# Mutating a nanobody against TusB

Target, the bacterial protein TusB: MLHIVNKSPYERNSLESCLRLAAKGSKVLLIEDAVTAAVRDGAFAAKLGAALQQVEVYALVPDLAARGLKDRVLPGVRLVDYGGFVDLVAESNPVQSWL

Starting binder, a 124-residue nanobody: QVQLVESGGGMVQPGGSLRLSCAASGFKSENVFESWVRRAPGKGPEWVSTIYIPYSDISYADSVKGRFTISRDNAKNTLYLQMNSLKPEDTALYYCTAFVYVGKPDDDELFFYWGQGTQVTVSS

Backbone model:
Amino acid sequence: MLHIVNKSPYERNSLESCLRLAAKGSKVLLIEDAVTAAVRDGAFAAKLGAALQQVEVYALVPDLAARGLKDRVLPGVRLVDYGGFVDLVAESNPVQSWL
Amino acid sequence: QVQLVESGGGMVQPGGSLRLSCAASGFKSENVFESWVRRAPGKGPEWVSTIYIPYSDISYADSVKGRFTISRDNAKNTLYLQMNSLKPEDTALYYCTAFVYVGKPDDDELFFYWGQGTQVTVSS
């Protein structure tokens, strides 16, 4: 199952809710402002780091680049370009959005 | 209702050109991103190109760089793929895809849509 989160964890509880409810082995894709959760020195890093033991976490590179965060991503978070994003969505069933 | 309808496919000789269109309806131009994906006979889906409207970013698979051009007419809500210097390995069913924001006052959702596909055949 693919979960897509687009809101910052500092604005909404969507990512926390997603991580709490996601089944083991699920995939979580961070897009737009949600990529700020993947910053290794950020307030959410510990929660995201713990989640990596249960789920695969991906962050969209264009969104990281637009925010100046490409060099600050938490180890274990997988980086995807637009092609990787399409591949994740195309191979996943079901896909769940978290707003 | 969100619909994506591809057109412009056909048969062409190697070195030829085709222009694919994807007419979109049922959403506004605030999609997160739009892509072309192709499926060759007996193969899985292969990403071809993406346009990401918020940043005006355009990207291509290495196999099509320099030959294919993605573009969009926002007034017509239509995505295009100009395919030049076509090769037999470009033979595939080409799909238009969109990741679409469908907002409600209290409940926003993001959906991924596929078109039905348009066949491109490059035969020597």
């Amino acid at each position: 199952m693919l979960h897509i989160v687009n809101k910052s964890p500092y604005e909404r509880n969507s990512l926390e809710s997603c991580l709490r409810l996601a089944a083991k082995g699920s995939k979580v894709l961070l897009i737009e402002d949600a990529v700020t959760a993947a910053v290794r020195d950020g307030a959410f890093a510990a929660k995201l780091g713990a989640a990596l033991q249960q789920v695969e976490v991906y962050a969209l590179v264009p969104d990281l680049a637009a925010r100046g965060l490409k060099d600050r991503v938490l180890p274990g978070v997988r980086l995807v370009d637009y092609g990787g994003f399409v591949d994740l969505v195309a191979e996943s069933n079901p896909v769940q959005s978290w707003l | 209702q969100v619909q994506l309808v591809e057109s412009g496919g056909g048969m062409v000789q190697p070195g030829g050109s085709l222009r694919l269109s994807c007419a979109a309806s049922g959403f506004k131009s605030e999609n997160v991103f739009e892509s072309w994906v192709r499926r060759a006979p007996g193969k899985g889906p292969e990403w071809v190109s993406t346009i990401y409207i918020p940043y005006s970013d355009i990207s291509y698979a290495d196999s099509v760089k320099g030959r294919f051009t993605i573009s969009r007419d926002n007034a017509k809500n239509t995505l295009y793929l100009q395919m030049n210097s076509l090769k037999p390995e470009d033979t595939a069913l080409y799909y238009c895809t969109a990741f679409v924001y469908v907002g409600k006052p209290d409940d926003d959702e993001l959906f991924f849509y596929w078109g039905q596909g348009t066949q491109v055949t490059v035969s020597s």

The site has two parts. On its helical face, target Y82, F85, V86, V89 and A90 offer a largely nonpolar surface, with the acidic target D63 nearby. The other part consists of strand and loop residues, including target I4, N6 and S97, and is reached by the binder's CDR3.

All structures and binding effects here are computed rather than measured. Numbering is sequential along each chain and follows no antibody scheme. Mutations are always in the binder, and each design is compared with its parent, the best design so far.

## 1. F99S, D108N, L110F

With F99S, D108N and L110F in CDR3, predicted affinity falls. In the parent, F99 lies against target I4 and F85, D108 grazes target L99, and L110 contacts target N6, S97 and L99. The mutant has no reliable pose. Losing the F99 ring may remove useful nonpolar contact, but its effect is not isolated.

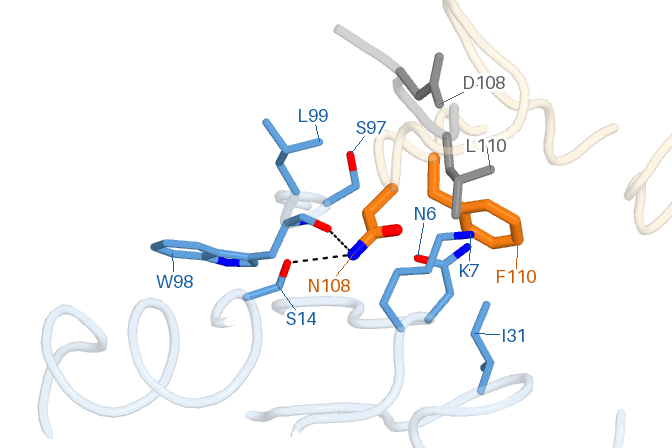
L110F and D108N near target N6, S97 and L99, with old side chains gray, new ones orange and target residues blue. Here and below, any dashes link polar atoms that lie close in one sampled model; the text counts only contacts that most of the models share.

## 2. F33M, D57V, D108L

The predicted binding outcome for F33M, D57V and D108L is a loss. The parent's F33 in CDR1 touches target F85 and V86, while its D57 in CDR2 hydrogen-bonds to target Y82. Valine's side chain cannot make that bond, though the modelled complex is too uncertain to show which mutation matters.

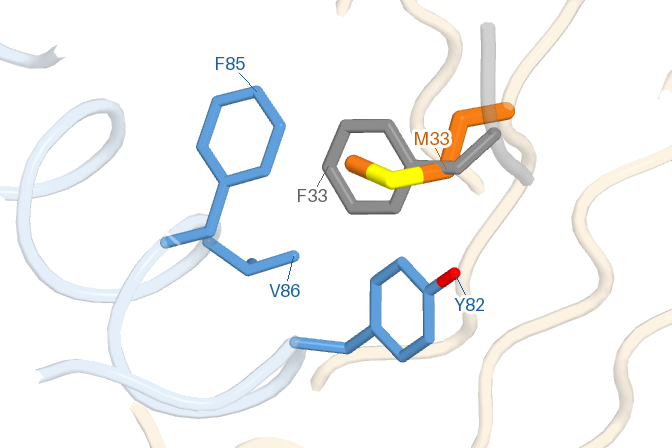
F33M beside target Y82, F85 and V86.

## 3. E34M, D108P, L110K

With E34M, D108P and L110K, the design likely ranks below the parent in predicted binding. E34 in CDR1 has no stable target contact to lose. In CDR3, proline restricts the backbone, and lysine puts a charge where leucine meets target N6 and L99. Either could disturb the loop, but there is no dependable pose to tell.

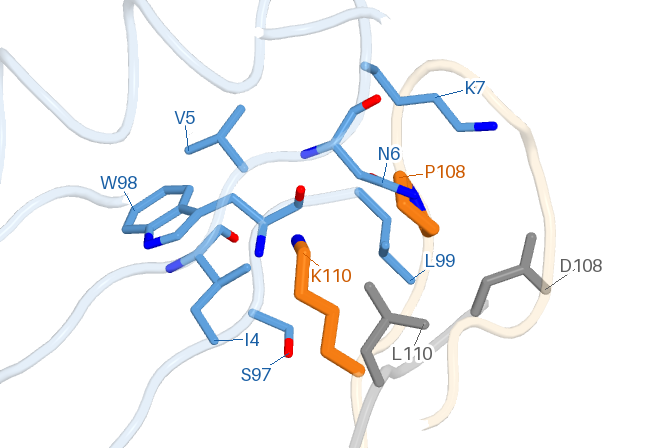
L110K and D108P laid onto the parent's pose, near target I4, N6 and L99.

## 4. D108F

With D108F in place, the binder is predicted to underperform the parent. D108 only brushes target L99, yet the mutant cannot be placed with confidence. That contact explains little; this CDR3 position may prefer a small or acidic side chain to a bulky ring.

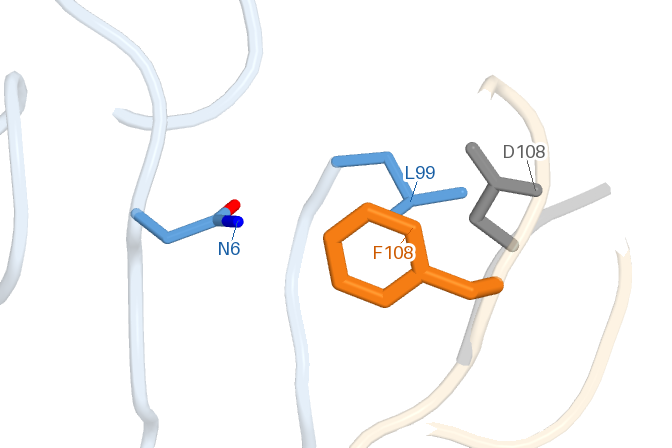
D108F near target N6 and L99.

## 5. F112L

With F112L, computed affinity drops. The parent's F112 in CDR3 rests on target V89 on the helical face. Leucine is also nonpolar but may cover this patch less well, an inference made without a trustworthy mutant pose.

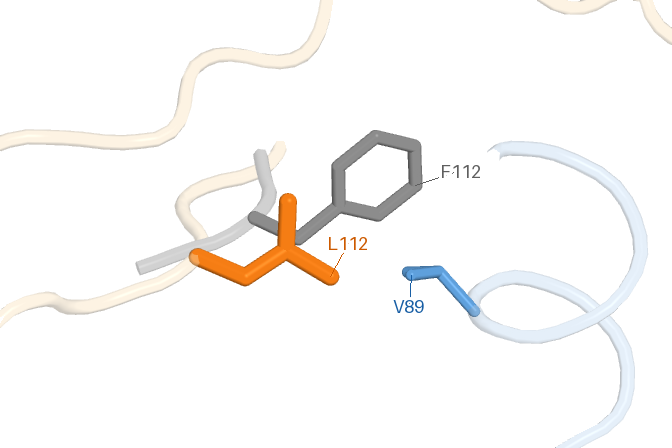
F112L beside target V89.

## 6. Y52R

Against the parent, the predicted outcome for Y52R is a gain. Tyrosine at this CDR2 position hydrogen-bonds to target D63 and leans on target Y82. Arginine instead forms a salt bridge with the former and a hydrogen bond with the latter. The charge pairing appears to outweigh the contacts that binder Y55 loses with target D63 and A66. This design becomes the parent.

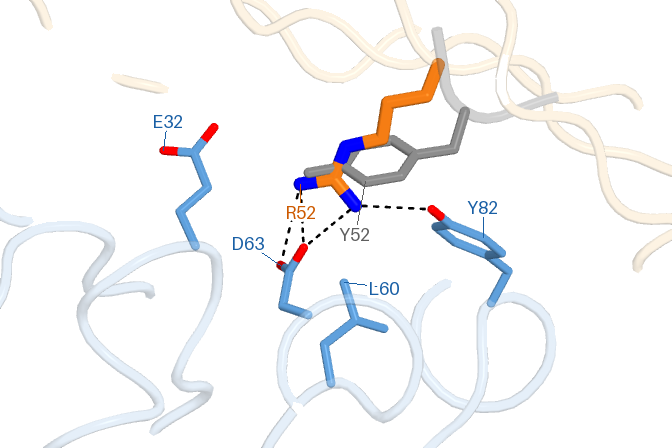
Y52R among target E32, L60, D63 and Y82.

## 7. R52L

With R52L, the design is expected to rank far below the parent as a binder. Leucine can supply neither the salt bridge to target D63 nor the hydrogen bond to target Y82, and no convincing pose emerges. This spot seems to call for a polar partner.

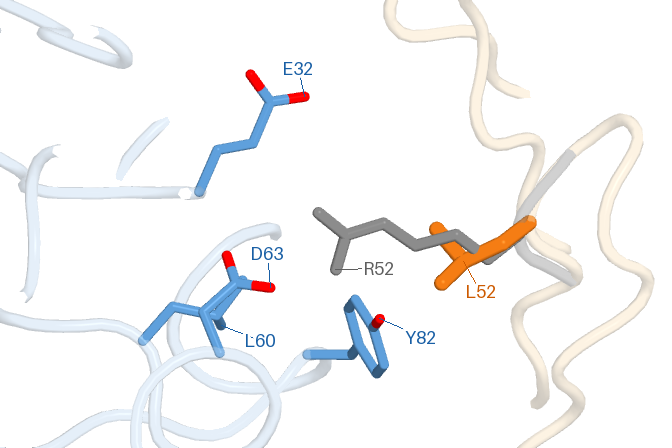
R52L near target D63 and Y82.

## 8. T50M, R52W, D108I

With T50M, R52W and D108I in place, the modelled binder underperforms the parent by a wide margin. Tryptophan removes the positive charge facing target D63, methionine adds bulk where T50 meets target Y82, and isoleucine removes a CDR3 acid. Losing the R52 salt bridge is a plausible cause, but the pose is uncertain and the effects cannot be separated.

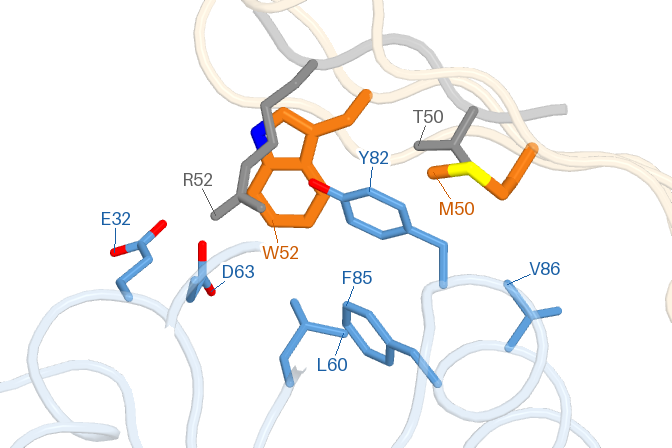
R52W and T50M near target D63, Y82 and F85.

## 9. V102I, G103P, E109G

With V102I, G103P and E109G, predicted affinity rises. CDR3 positions 102 and 103 make no lasting target contact before or after, and position 109 still only skims target S97 and L99. Binder Y101 even loses hydrogen bonds to target N6 and E32, so the contacts do not explain the gain. Moving a glycine and adding a proline may favor a better loop shape. All three mutations carry forward.

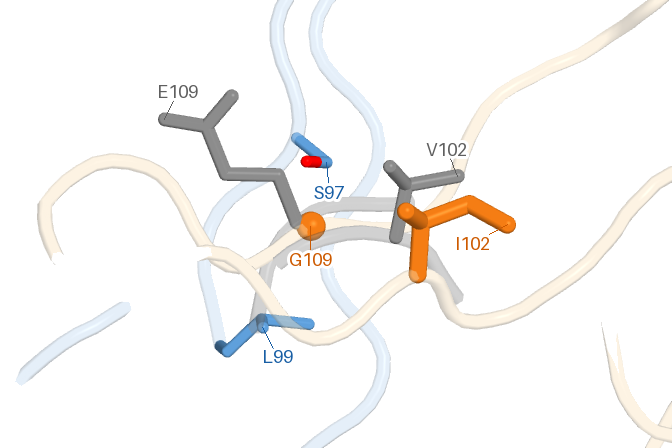
E109G and V102I, with target S97 and L99.

## 10. K28T, F33L, L110K

The computed binding outcome for K28T, F33L and L110K is a gain over the parent. In CDR1, position 28 stays out of steady contact, and L33 touches target Y82 and F85 as F33 does in the parent. K110 gives up leucine's contacts with target S97 and L99, but lies along target I4 and N6 and hydrogen-bonds to both, to I4 through its backbone. Lysine's long nonpolar stem and polar tip seem suited to this mixed surface.

The pose shifts, adding contacts from binder R52 and D57 to target Y82, while binder V37 and Y101 leave target V86 and L99, respectively. L110K also appears in the losing design 3, and neither design isolates it. All three mutations pass into the new parent.

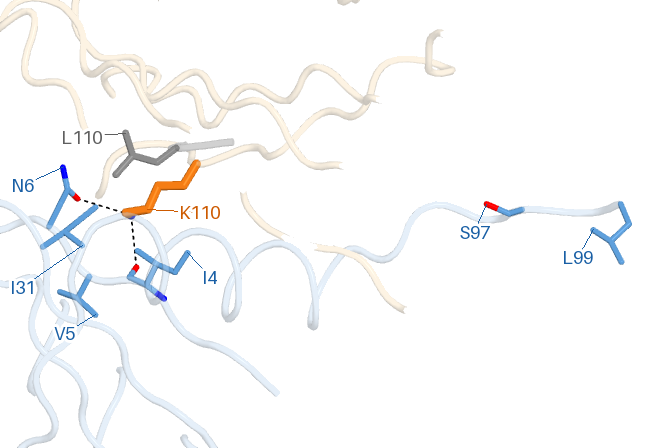
L110K among target I4, N6, S97 and L99.

## 11. P54L, V100A, Y101L

With P54L, V100A and Y101L, the binder is predicted to rank far below the parent. Positions 54 in CDR2 and 100 in CDR3 have no stable contact in either form. Y101 spans target N6, I31 and E32, whereas leucine keeps only N6 and adds a backbone hydrogen bond to target S97. In the shifted pose, binder D108 loses the salt bridge it makes to target K7 in the parent, and binder K110 no longer packs against target I4.

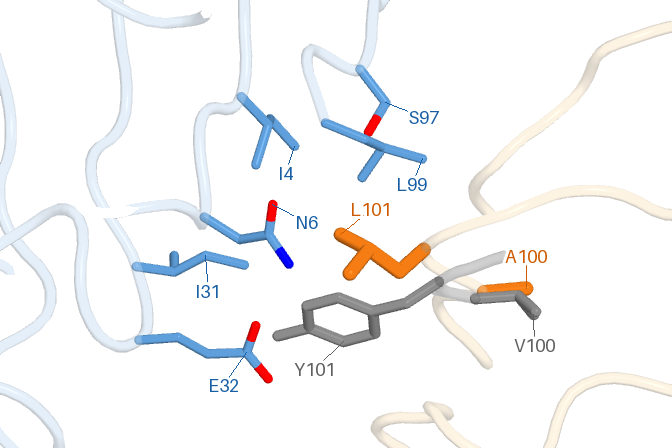
Y101L and V100A, with target N6, I31, E32 and S97.

## 12. E30R, V32Y, F111P

With E30R, V32Y and F111P in place, the binder is expected to greatly underperform the parent. Neither CDR1 position engages the target steadily, before or after. P111 in CDR3 gains contact with target V95 and S97, but the binder moves. Its D108 loses the bridge to target K7, and its K110 loses packing with target I4 and the hydrogen bond to target N6.

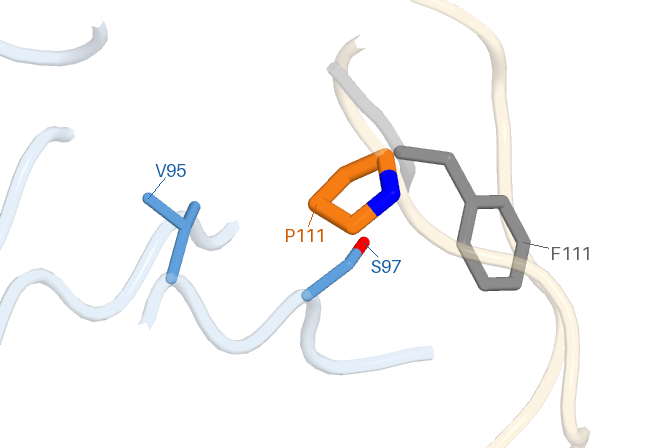
F111P beside target V95 and S97.

## 13. Y101L

With Y101L alone, modelled affinity falls sharply. Leucine retains target I31 but not N6 or E32. The pose changes, and binder D108 and K110 suffer the same losses as in design 12. Tyrosine's broad ring may help seat CDR3 against these target loops.

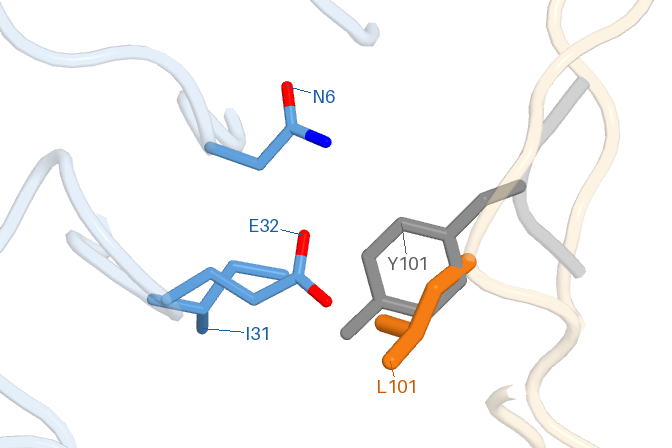
Y101L beside target N6, I31 and E32.

## 14. R52Y, D107E, K110D

Relative to the parent, R52Y, D107E and K110D bring a predicted loss in binding. Y52 still touches target Y82 but cannot form the salt bridge to target D63. E107 loses aspartate's contact with target S14, and D110 keeps none of lysine's hold on target I4 and N6. The shifted pose also breaks the bridge to target K7. New hydrogen bonds from binder W47 to target D87 and binder Y55 to target D63 apparently do not compensate.

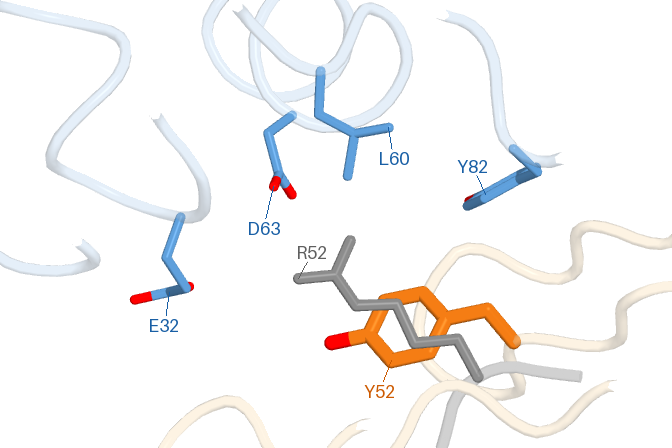
R52Y near target D63 and Y82.

## 15. F111P

With F111P alone, the design likely ranks far below the parent in computed binding. F111 has no steady contact, whereas proline reaches target V95, and binder Y101 gains hydrogen bonds to the target backbone at I4 and N6. However, the pose shifts, and binder D108 and K110 again lose the contacts described in design 12. Proline may distort the backbone that positions them.

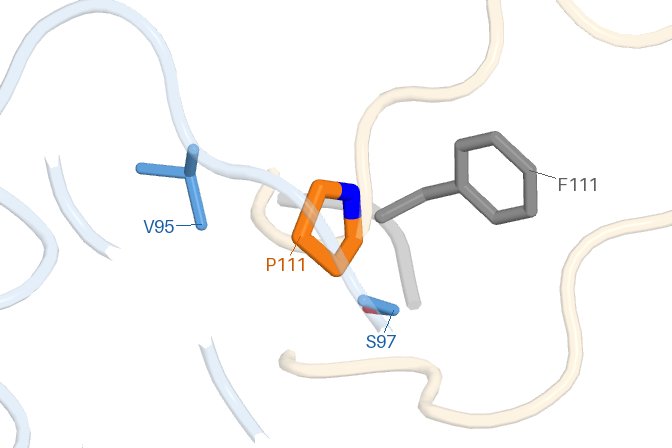
F111P beside target V95.

## 16. V100A

With V100A in place, the binder is predicted to fall far short of the parent. Neither side chain touches the target consistently, so the effect is probably indirect, with valine bracing CDR3. Binder Y101 loses packing with target N6, and binder D108 loses its bridge to target K7. Binder K110 loses packing with target I4, and its new salt bridge to target E32 does not rescue the design.

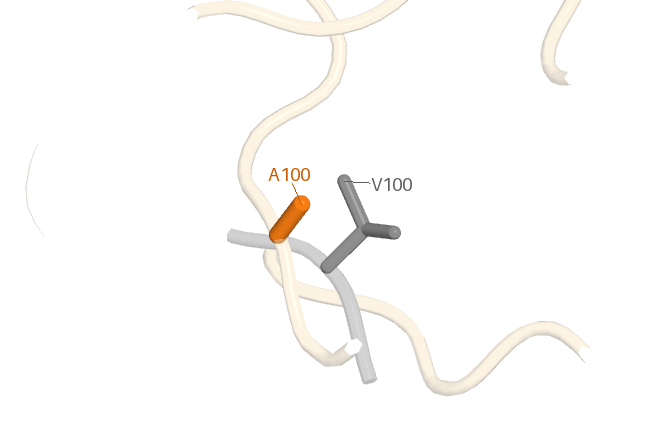
V100A, with no target residue close enough to be drawn.

## The best design

Design 10 is the best overall, carrying K28T, F33L, Y52R, V102I, G103P, E109G and L110K. It ranks far above the start in predicted binding, with moderate confidence in its modelled interface.

Its sequence: QVQLVESGGGMVQPGGSLRLSCAASGFTSENVLESWVRRAPGKGPEWVSTIRIPYSDISYADSVKGRFTISRDNAKNTLYLQMNSLKPEDTALYYCTAFVYIPKPDDDGKFFYWGQGTQVTVSS

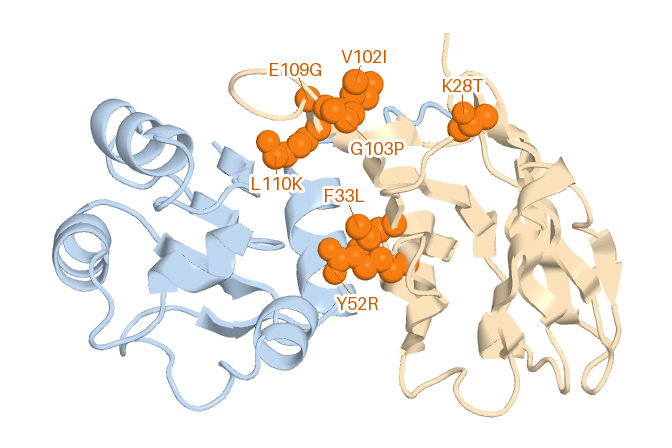
The final complex, with TusB pale blue, the binder pale orange and side chains that differ from the start as orange spheres.

## What TusB wants from a binder

On the helical face, the predictions favor arginine at binder position 52, paired with target D63, over tyrosine or leucine. Binder L33, W47, T50, D57 and S59 surround target Y82, while binder F99, F112 and W114 lay aromatic rings over target F85, V89 and A90. Among these, only F112 is tested alone, and it is preferred to leucine.

At the strand and loops, the favored CDR3 has an aromatic Y101 against target N6, I31 and E32, an acidic D108 paired with target K7, and a long hydrogen-bond donor, K110, at target I4 and N6. The support for K110 comes only from combined mutations.

The predictions argue against nonpolar replacements at binder positions 52 and 108, against shrinking V100 or Y101, and against proline at 111. Residues with no steady target contact can still matter greatly, probably because they hold their neighbors in place.